# Tuning a nanobody against a NUDIX hydrolase

The target is a NUDIX hydrolase from Cyanobacteriota.

Target sequence: MAKITTLSIPQSAVIPYRIQDGKLEILLITSSGGKRWIIPKGMIEIFMKPHDSAAKEAWEEAGVVGEVSETPIGTYSYKKSGCTFLVEVFALRVDTVFHHWPEAKIRKREWLSYKQAIKRIEESDLKQILLEFPLHIMSV

Starting nanobody, numbered sequentially: QVQLVESGGGLVRTGGSLRLSCAASGSIIRLNNVKWYRQAPGLQREWIATIDILDVADYASSVEGRFTGSRENEETVYLYLNNLEPEDTAVYYCEVYDFRRKVSYWGQGTQVTVSS

Computed backbone of the complex, before any changes:
């Protein structure tokens, strides 16, 4: 009898950040249903590196562009419809915030202090990645 | 090698308060996140708080609003335990994961006992 193997579907995400007056700020967006605050994420496009795909999601979902890290700062998983999704998380240092972007009509965005961003996120694994975030960006 | 020392435990009545400390010489506490755990008799160790290098904290729901973690200095982190209940009776541990070396260090624990 063949074993049931849980397939891991790759996704990538970014934590968009900036340093304002020496303080770390994080950009969060609402989920497509508008009920939760999340980071930009999506399926990794075929033939695209995970960090580049995540930067593209940041443009589409949050209207920001900048410099994305090549190395992930963390990973987490979640289950949906019998599938396991594995999300690689990258850092995006935001250079430009656009007033108009592809998903502006269905997403809100908000710059938050680092502390406020941690409080706003409901997903515990993402909170833990965010608590480690300063260790990643300050070591550069 | 690195030695973490927890202190500040003791016996307190319900509704009372304690201040725990987690200390180590050198830079291990300054450069890394500090986590607090507790283990009640017969139960598995439970994460209760993380205090990051920017002195921002997150808490387990069982203690949020009652416990507060903060950095005192480069070598010491406090956990303030307020409005204690008998269910808070446990050995409390701190952990430091050395981010650069990818090694965890643990203290030996400090006992907290809450009487009715």
């Amino acid at each position: 009898m063949a074993k049931i193997t849980t397939l891991s579907i790759p996704q990538s995400a970014v934590i968009p950040y900036r340093i304002q007056d020496g303080k770390l700020e994080i950009l969060l967006i609402t989920s497509s249903g508008g009920k939760r605050w999340i980071i930009p994420k999506g399926m990794i496009e075929i033939f695209m590196k995970p960090h580049d795909s995540a930067a593209k999601e940041a443009w589409e979902e949050a209207g920001v562009v900048g410099e994305v890290s090549e190395t992930p700062i963390g990973t987490y998983s979640y289950k949906k419809s019998g599938c396991t999704f594995l999300v690689e998380v990258f850092a995006l240092r935001v250079d430009t915030v656009f007033h108009h972007w592809p998903e502006a009509k269905i997403r809100k965005r908000e710059w938050l202090s680092y502390k406020q961003a941690i409080k706003r996120i409901e997903e515990s694994d993402l909170k833990q990645i965010l608590l480690e975030f300063p260790l990643h960006i300050m070591s550069v | 090698q690195v030695q973490l020392v927890e202190s500040g435990g003791g016996l307190v009545r319900t509704g009372g308060s304690l201040r725990l400390s987690c200390a180590a010489s050198g830079s291990i506490i300054r450069l890394n996140n500090v986590k607090w755990y507790r283990q009640a008799p017969g139960l598995q160790r439970e994460w209760i708080a993380t205090i990051d290098i920017l002195d921002v904290a997150d808490y387990a729901s069982s203690v949020e609003g009652r416990f507060t973690g903060s950095r005192e200095n480069e070598e010491t982190v406090y956990l303030y335990l307020n409005n204690l209940e008998p269910e808070d009776t446990a050995v409390y541990y701190c952990e430091v994961y050395d981010f650069r070396r990818k090694v965890s260090y643990w203290g030996q624990g400090t006992q907290v006992t809450v009487s009715s």

All structures and binding changes here are computed by a prediction model, not measured.

## CDR2 and CDR3 at the target's helices

Suppose Asp58Arg and Phe99Met are introduced into the binder. What happens to its binding?

It is predicted to weaken greatly, so the starting design remains the baseline. Asp58 lies against the target's Leu131, and Phe99 against its Leu135 and His136. The variant cannot be placed reliably, so contacts cannot show whether the charge reversal or the lost ring matters more.

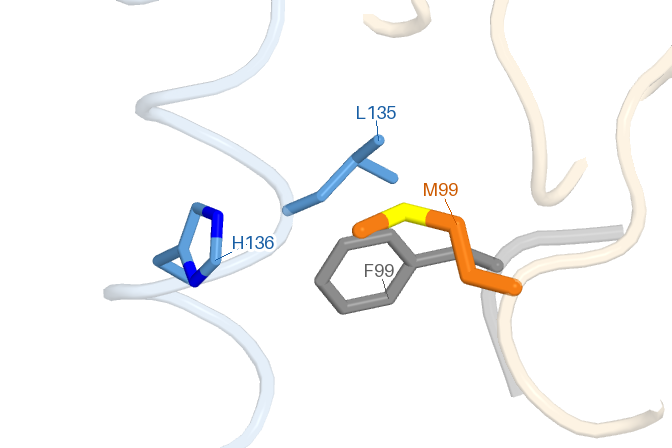
Phe99Met, overlaid on the earlier pose, with the old side chain in gray, the new in orange and target Leu135 and His136 in blue. Dashes in these pictures mark polar contacts in a single prediction; the text counts only contacts that most of the models share.

Would Asp52Phe with Leu54Trp be a step backward?

Yes, modelled binding worsens. Asp52 hydrogen-bonds to target Tyr114, while Leu54 rests on target Tyr114 and Pro134. With both substitutions the binder adopts another pose, Phe52 meeting target Val65 and Trp54 meeting target Ala55, Lys56 and Trp59. The original site may not accommodate this bulky pair.

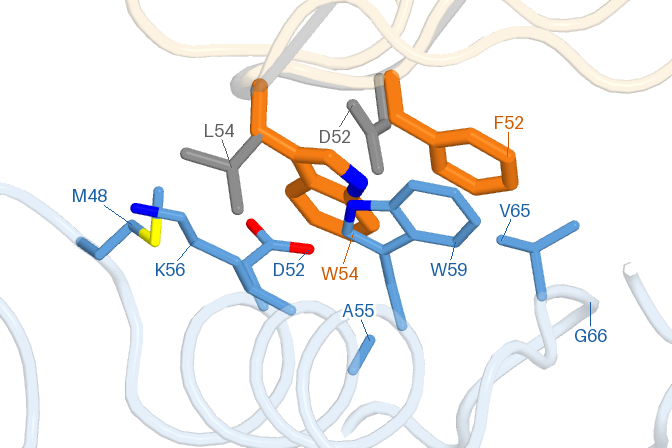
Asp52Phe and Leu54Trp near target Ala55, Lys56, Trp59 and Val65, with the old binder overlaid on the new pose.

True or false: relative to the baseline, Thr50His would favor binding.

True, by prediction, and this becomes the baseline. Thr50 in CDR2 only grazes target Gln128 and Leu131. Histidine, probably through its longer reach, hydrogen-bonds to the first and presses against the second. Binder Val56 also gains contact with Leu131 as Asp58 loses it.

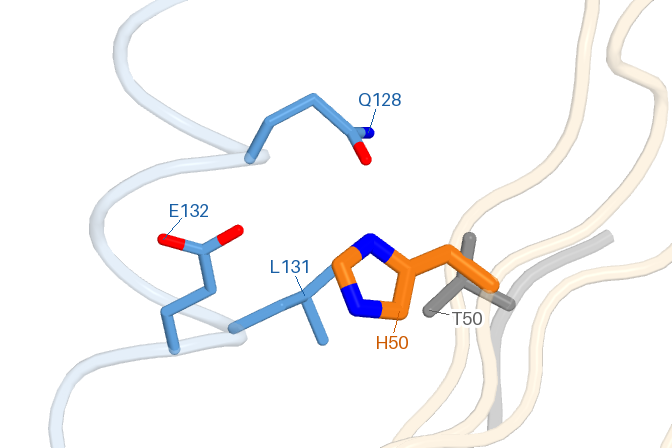
Thr50His beside target Gln128, Leu131 and Glu132.

True or false: Arg100Leu changes binding very little.

False; predicted binding deteriorates sharply. Arg100 in CDR3 hydrogen-bonds to the backbone of target Ser139, which a leucine side chain cannot do. That loss is a plausible cause, though the variant's pose is too uncertain to confirm it.

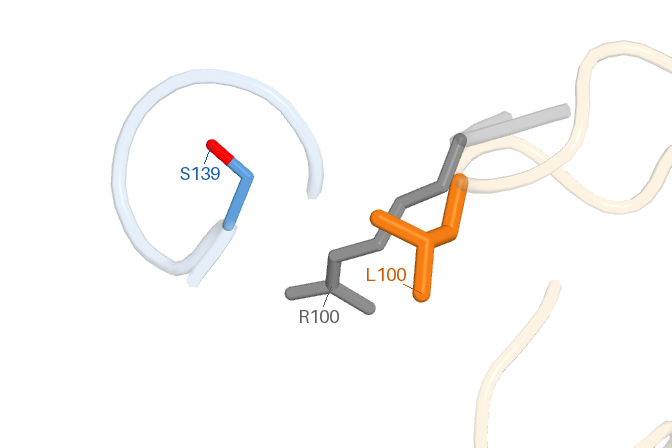
Arg100Leu beside target Ser139.

## Around the target's Tyr114 and Leu131

Suppose this round brings His50Ser and Asp52Tyr. How does binding respond?

It is expected to weaken. Ser50 keeps none of histidine's steady contacts, and Tyr52 touches target Leu131 without aspartate's hydrogen bond to target Tyr114. Binder Asn33 also loses its bond to the Leu131 backbone, and Asp58 loses the salt bridge to target Lys127 and hydrogen bond to target Gln128 that it makes in this baseline. Together the substitutions seem to unsettle a wider polar network.

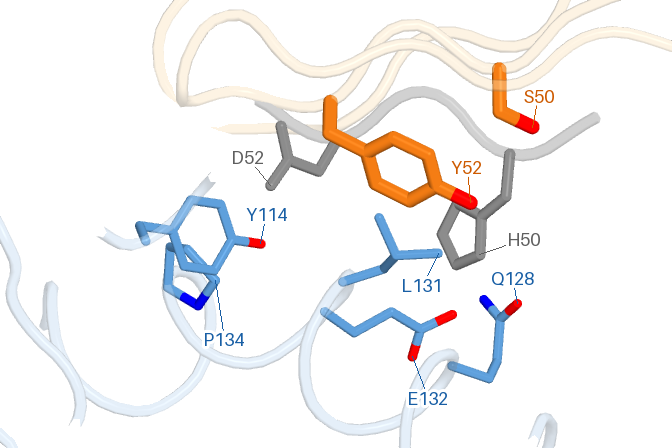
His50Ser and Asp52Tyr with target Tyr114, Gln128 and Leu131.

Would Leu54Trp with Asp58Leu set the binder back?

No, the pair is a predicted step forward, and both join the baseline. Trp54 keeps leucine's contacts with target Tyr114 and Pro134 and reaches Leu24 on a target strand. Leu58 trades aspartate's polar bonds for packing against target Lys127, Gln128 and Leu131, while binder Val56 leaves Leu131. Burying more nonpolar surface may explain the gain, though neither substitution can take sole credit.

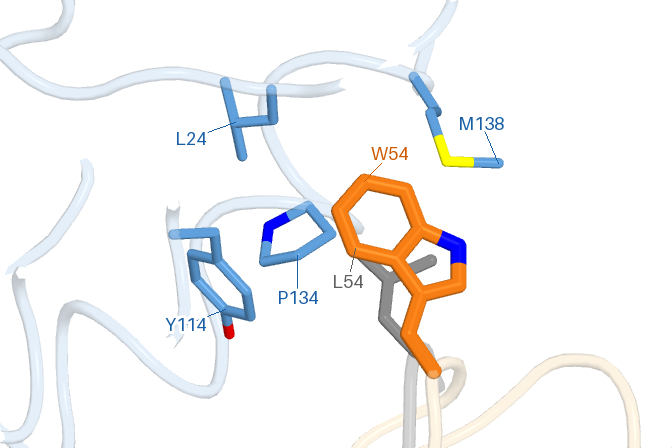
Leu54Trp among target Leu24, Tyr114, Pro134 and Met138.

True or false: Leu31Ala with Asp52Asn would favor binding over the baseline.

True in the model, and both are carried forward. Binder position 31 in CDR1 only brushes target Leu135, before and after. Asn52 packs less against target Tyr114 but keeps the hydrogen bond to it, and adds another to the backbone of target Leu131. Its amide can donate to a backbone carbonyl, as charged aspartate cannot. That is a likely explanation, but Ala31 may contribute too.

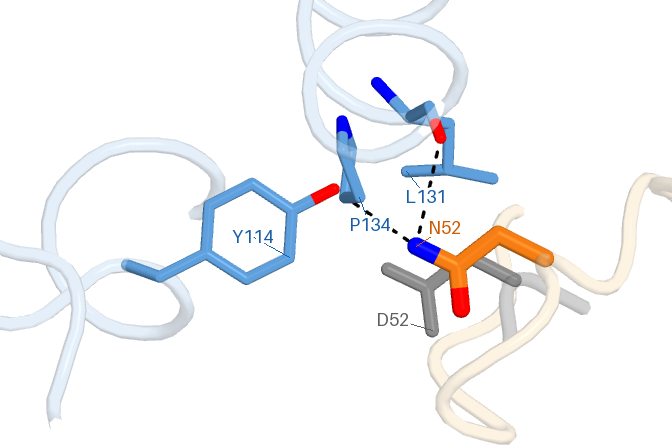
Asp52Asn beside target Tyr114, Leu131 and Pro134.

True or false: compared with the baseline, Ile53Trp makes little difference.

False; computed binding falls steeply. Ile53 in CDR2 sits against target Pro134 and Leu135. Tryptophan keeps Pro134 but exchanges Leu135 for target Met138, suggesting that its broad ring fits poorly where the compact, branched side chain sits.

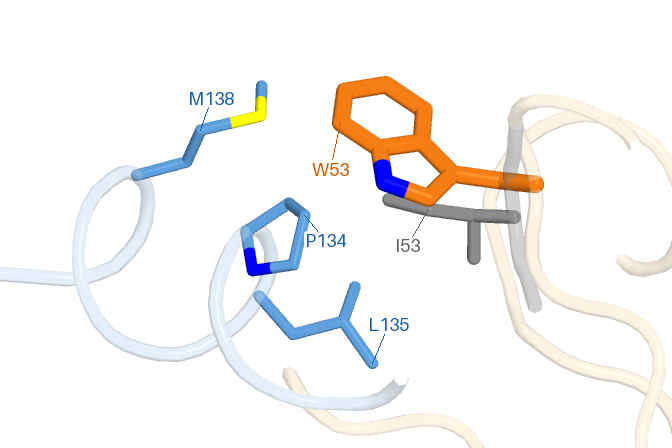
Ile53Trp with target Pro134, Leu135 and Met138.

Suppose the binder receives Asn52Phe. What happens to binding?

It is predicted to become much weaker. Phenylalanine cannot reproduce asparagine's hydrogen bonds to target Tyr114 and the Leu131 backbone, and it needs more room. Either could matter, but no dependable pose emerges to distinguish them.

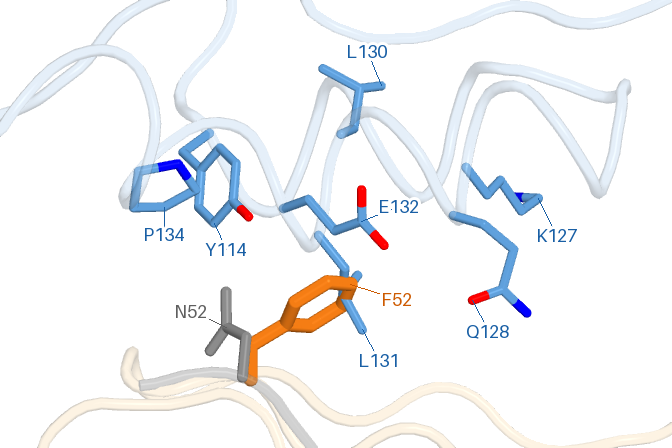
Asn52Phe, overlaid on the earlier pose, near target Tyr114, Leu131 and Pro134.

## The CDR3 ring and the flanks of CDR2

Would Phe99Ser be a step backward?

Yes, predicted binding worsens. The Phe99 ring covers target Leu135 and His136, whereas small, polar serine makes no lasting contact. The ring appears to supply useful packing outside the patch held by CDR2.

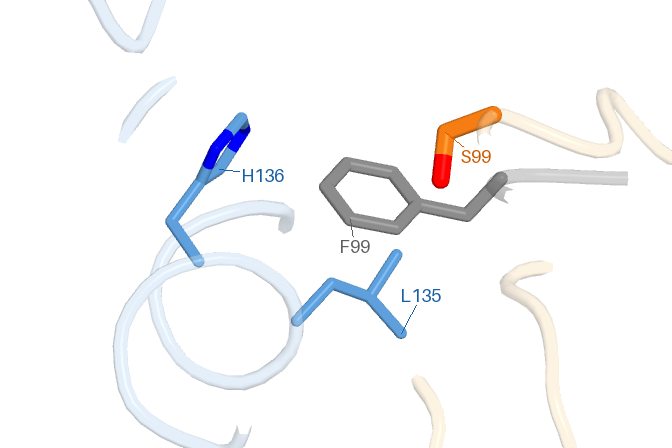
Phe99Ser beside target Leu135 and His136.

True or false: Val56Ile would improve on the baseline.

False; modelled binding is about the same, and valine stays. Val56 touches target Tyr114 and Lys115, while isoleucine touches only Tyr114. The extra carbon seems tolerated without adding anything useful.

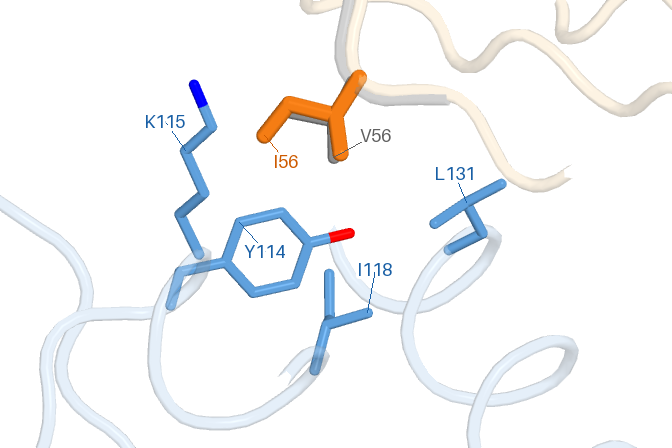
Val56Ile near target Tyr114, Lys115, Ile118 and Leu131.

True or false: the reversion His50Thr changes binding very little.

False; binding is expected to deteriorate. Threonine still meets target Leu131, and binder Val56 regains contact there, but the hydrogen bond to target Gln128 disappears. So does the bond from binder Asn33 to the Leu131 backbone. This round supports the idea that histidine's reach matters.

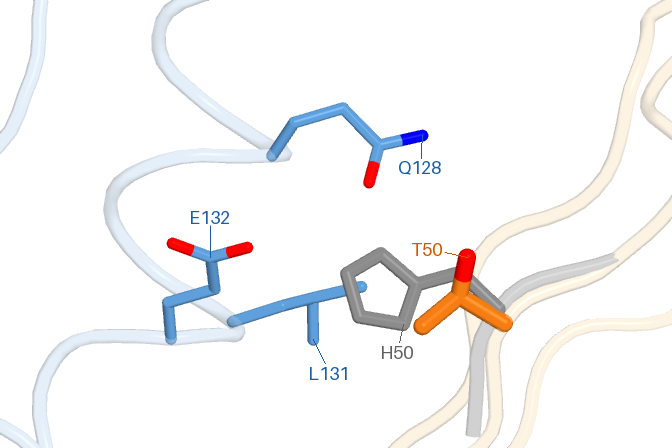
His50Thr beside target Gln128, Leu131 and Glu132.

## CDR1 and the neighboring loops

Suppose Asn33Lys and Asn52Thr are made together. What becomes of binding?

The model predicts a large loss. Both asparagines hydrogen-bond to the backbone of target Leu131, and Asn52 also bonds to target Tyr114. Long, charged lysine and short, branched threonine may miss that geometry, but the variant has no trustworthy pose and their effects cannot be separated.

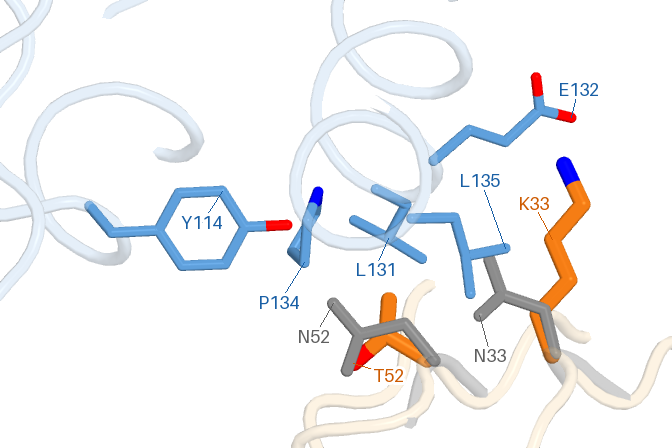
Asn33Lys and Asn52Thr, overlaid on the earlier pose, near target Tyr114, Leu131 and Leu135.

Would Trp54Leu with Phe99Leu cost the binder ground?

Yes, computed binding worsens. In this baseline Trp54 spans target Leu24, Tyr114, Pro134 and Met138, and leucine retains only Tyr114 and Pro134. Leu99 keeps target His136 but loses Leu135. New contacts from binder Asn33 to Leu135 and from binder His50 to target Glu132 apparently do not make up for the two rings.

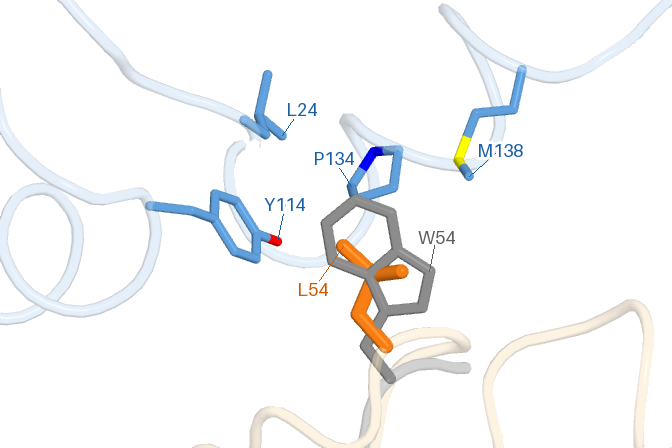
Trp54Leu among target Leu24, Tyr114, Pro134 and Met138.

True or false: relative to the baseline, Asn52Trp would favor binding.

False; it strongly disfavors predicted binding, and the binder's placement becomes uncertain. Tryptophan has a hydrogen-bond donor, but its bulk probably prevents it from linking target Tyr114 and Leu131 as asparagine does. Every variant with an aromatic residue here has fared worse than its baseline.

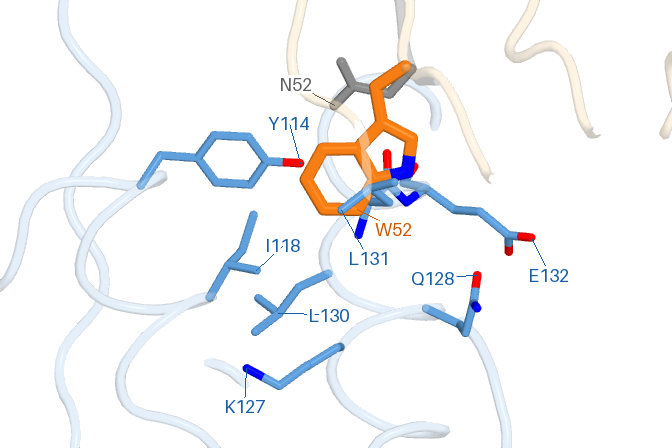
Asn52Trp, overlaid on the earlier pose, near target Tyr114, Ile118 and Leu131.

True or false: Lys35Ser leaves binding nearly unchanged.

False; modelled binding deteriorates greatly. Lys35 in CDR1 only skims target Glu132, and serine makes no stable contact, so direct contacts hardly explain the size of the drop. Binder Asn33 does lose its bond to the backbone of target Leu131. Lysine may support the local structure or attract the glutamate from a distance.

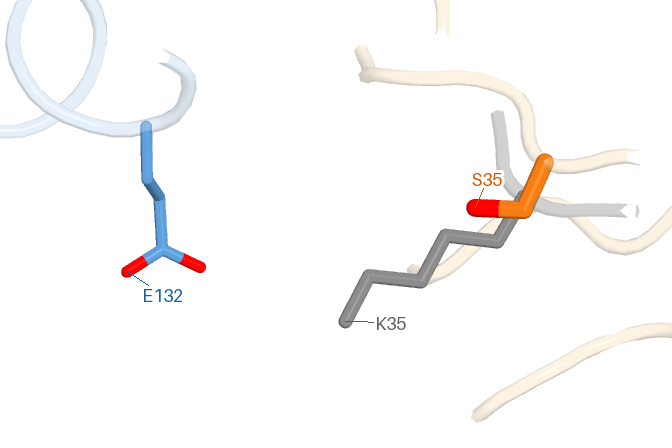
Lys35Ser near target Glu132.

## The whole interface

The best design carries Leu31Ala, Thr50His, Asp52Asn, Leu54Trp and Asp58Leu. Its predicted binding is far better than the starting design's, and its interface is modelled with confidence.

Final sequence: QVQLVESGGGLVRTGGSLRLSCAASGSIIRANNVKWYRQAPGLQREWIAHINIWDVALYASSVEGRFTGSRENEETVYLYLNNLEPEDTAVYYCEVYDFRRKVSYWGQGTQVTVSS

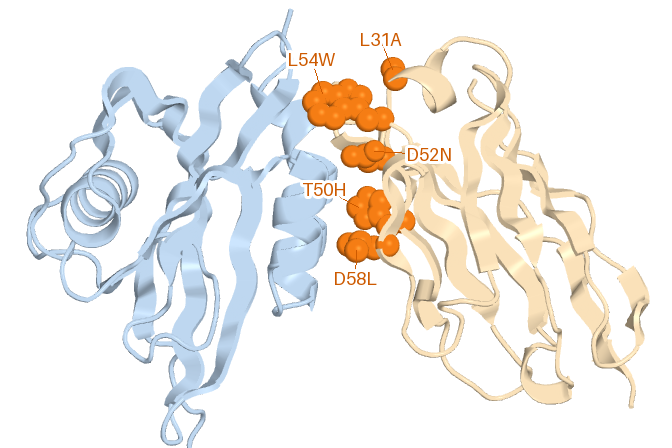
The final complex, with the target in pale blue, the binder in pale orange and side chains that differ from the start as orange spheres.

The predictions favor a binder whose CDR2 surrounds the target's Tyr114 and Leu131 with hydrogen bonds and nonpolar packing. Binder positions 33 and 52 suit small amides that bond to the Leu131 backbone, with Asn52 also bonding to Tyr114. Position 50 suits histidine, which reaches target Gln128, a residue also touched by the binder's framework Trp47.

Around these, the favored binder side chains are hydrophobic: isoleucine at 53, tryptophan at 54, valine or isoleucine at 56, leucine at 58, and phenylalanine at 99 against target Leu135 and His136. The support for Trp54 and Leu58, like that for Ala31, comes only from paired substitutions.

The predictions argue against aromatic residues at binder position 52, tryptophan at 53 and short polar side chains at 50 or 99. They also favor keeping the binder's Lys35 and Arg100, whose replacement costs much more than their sparse contacts would suggest.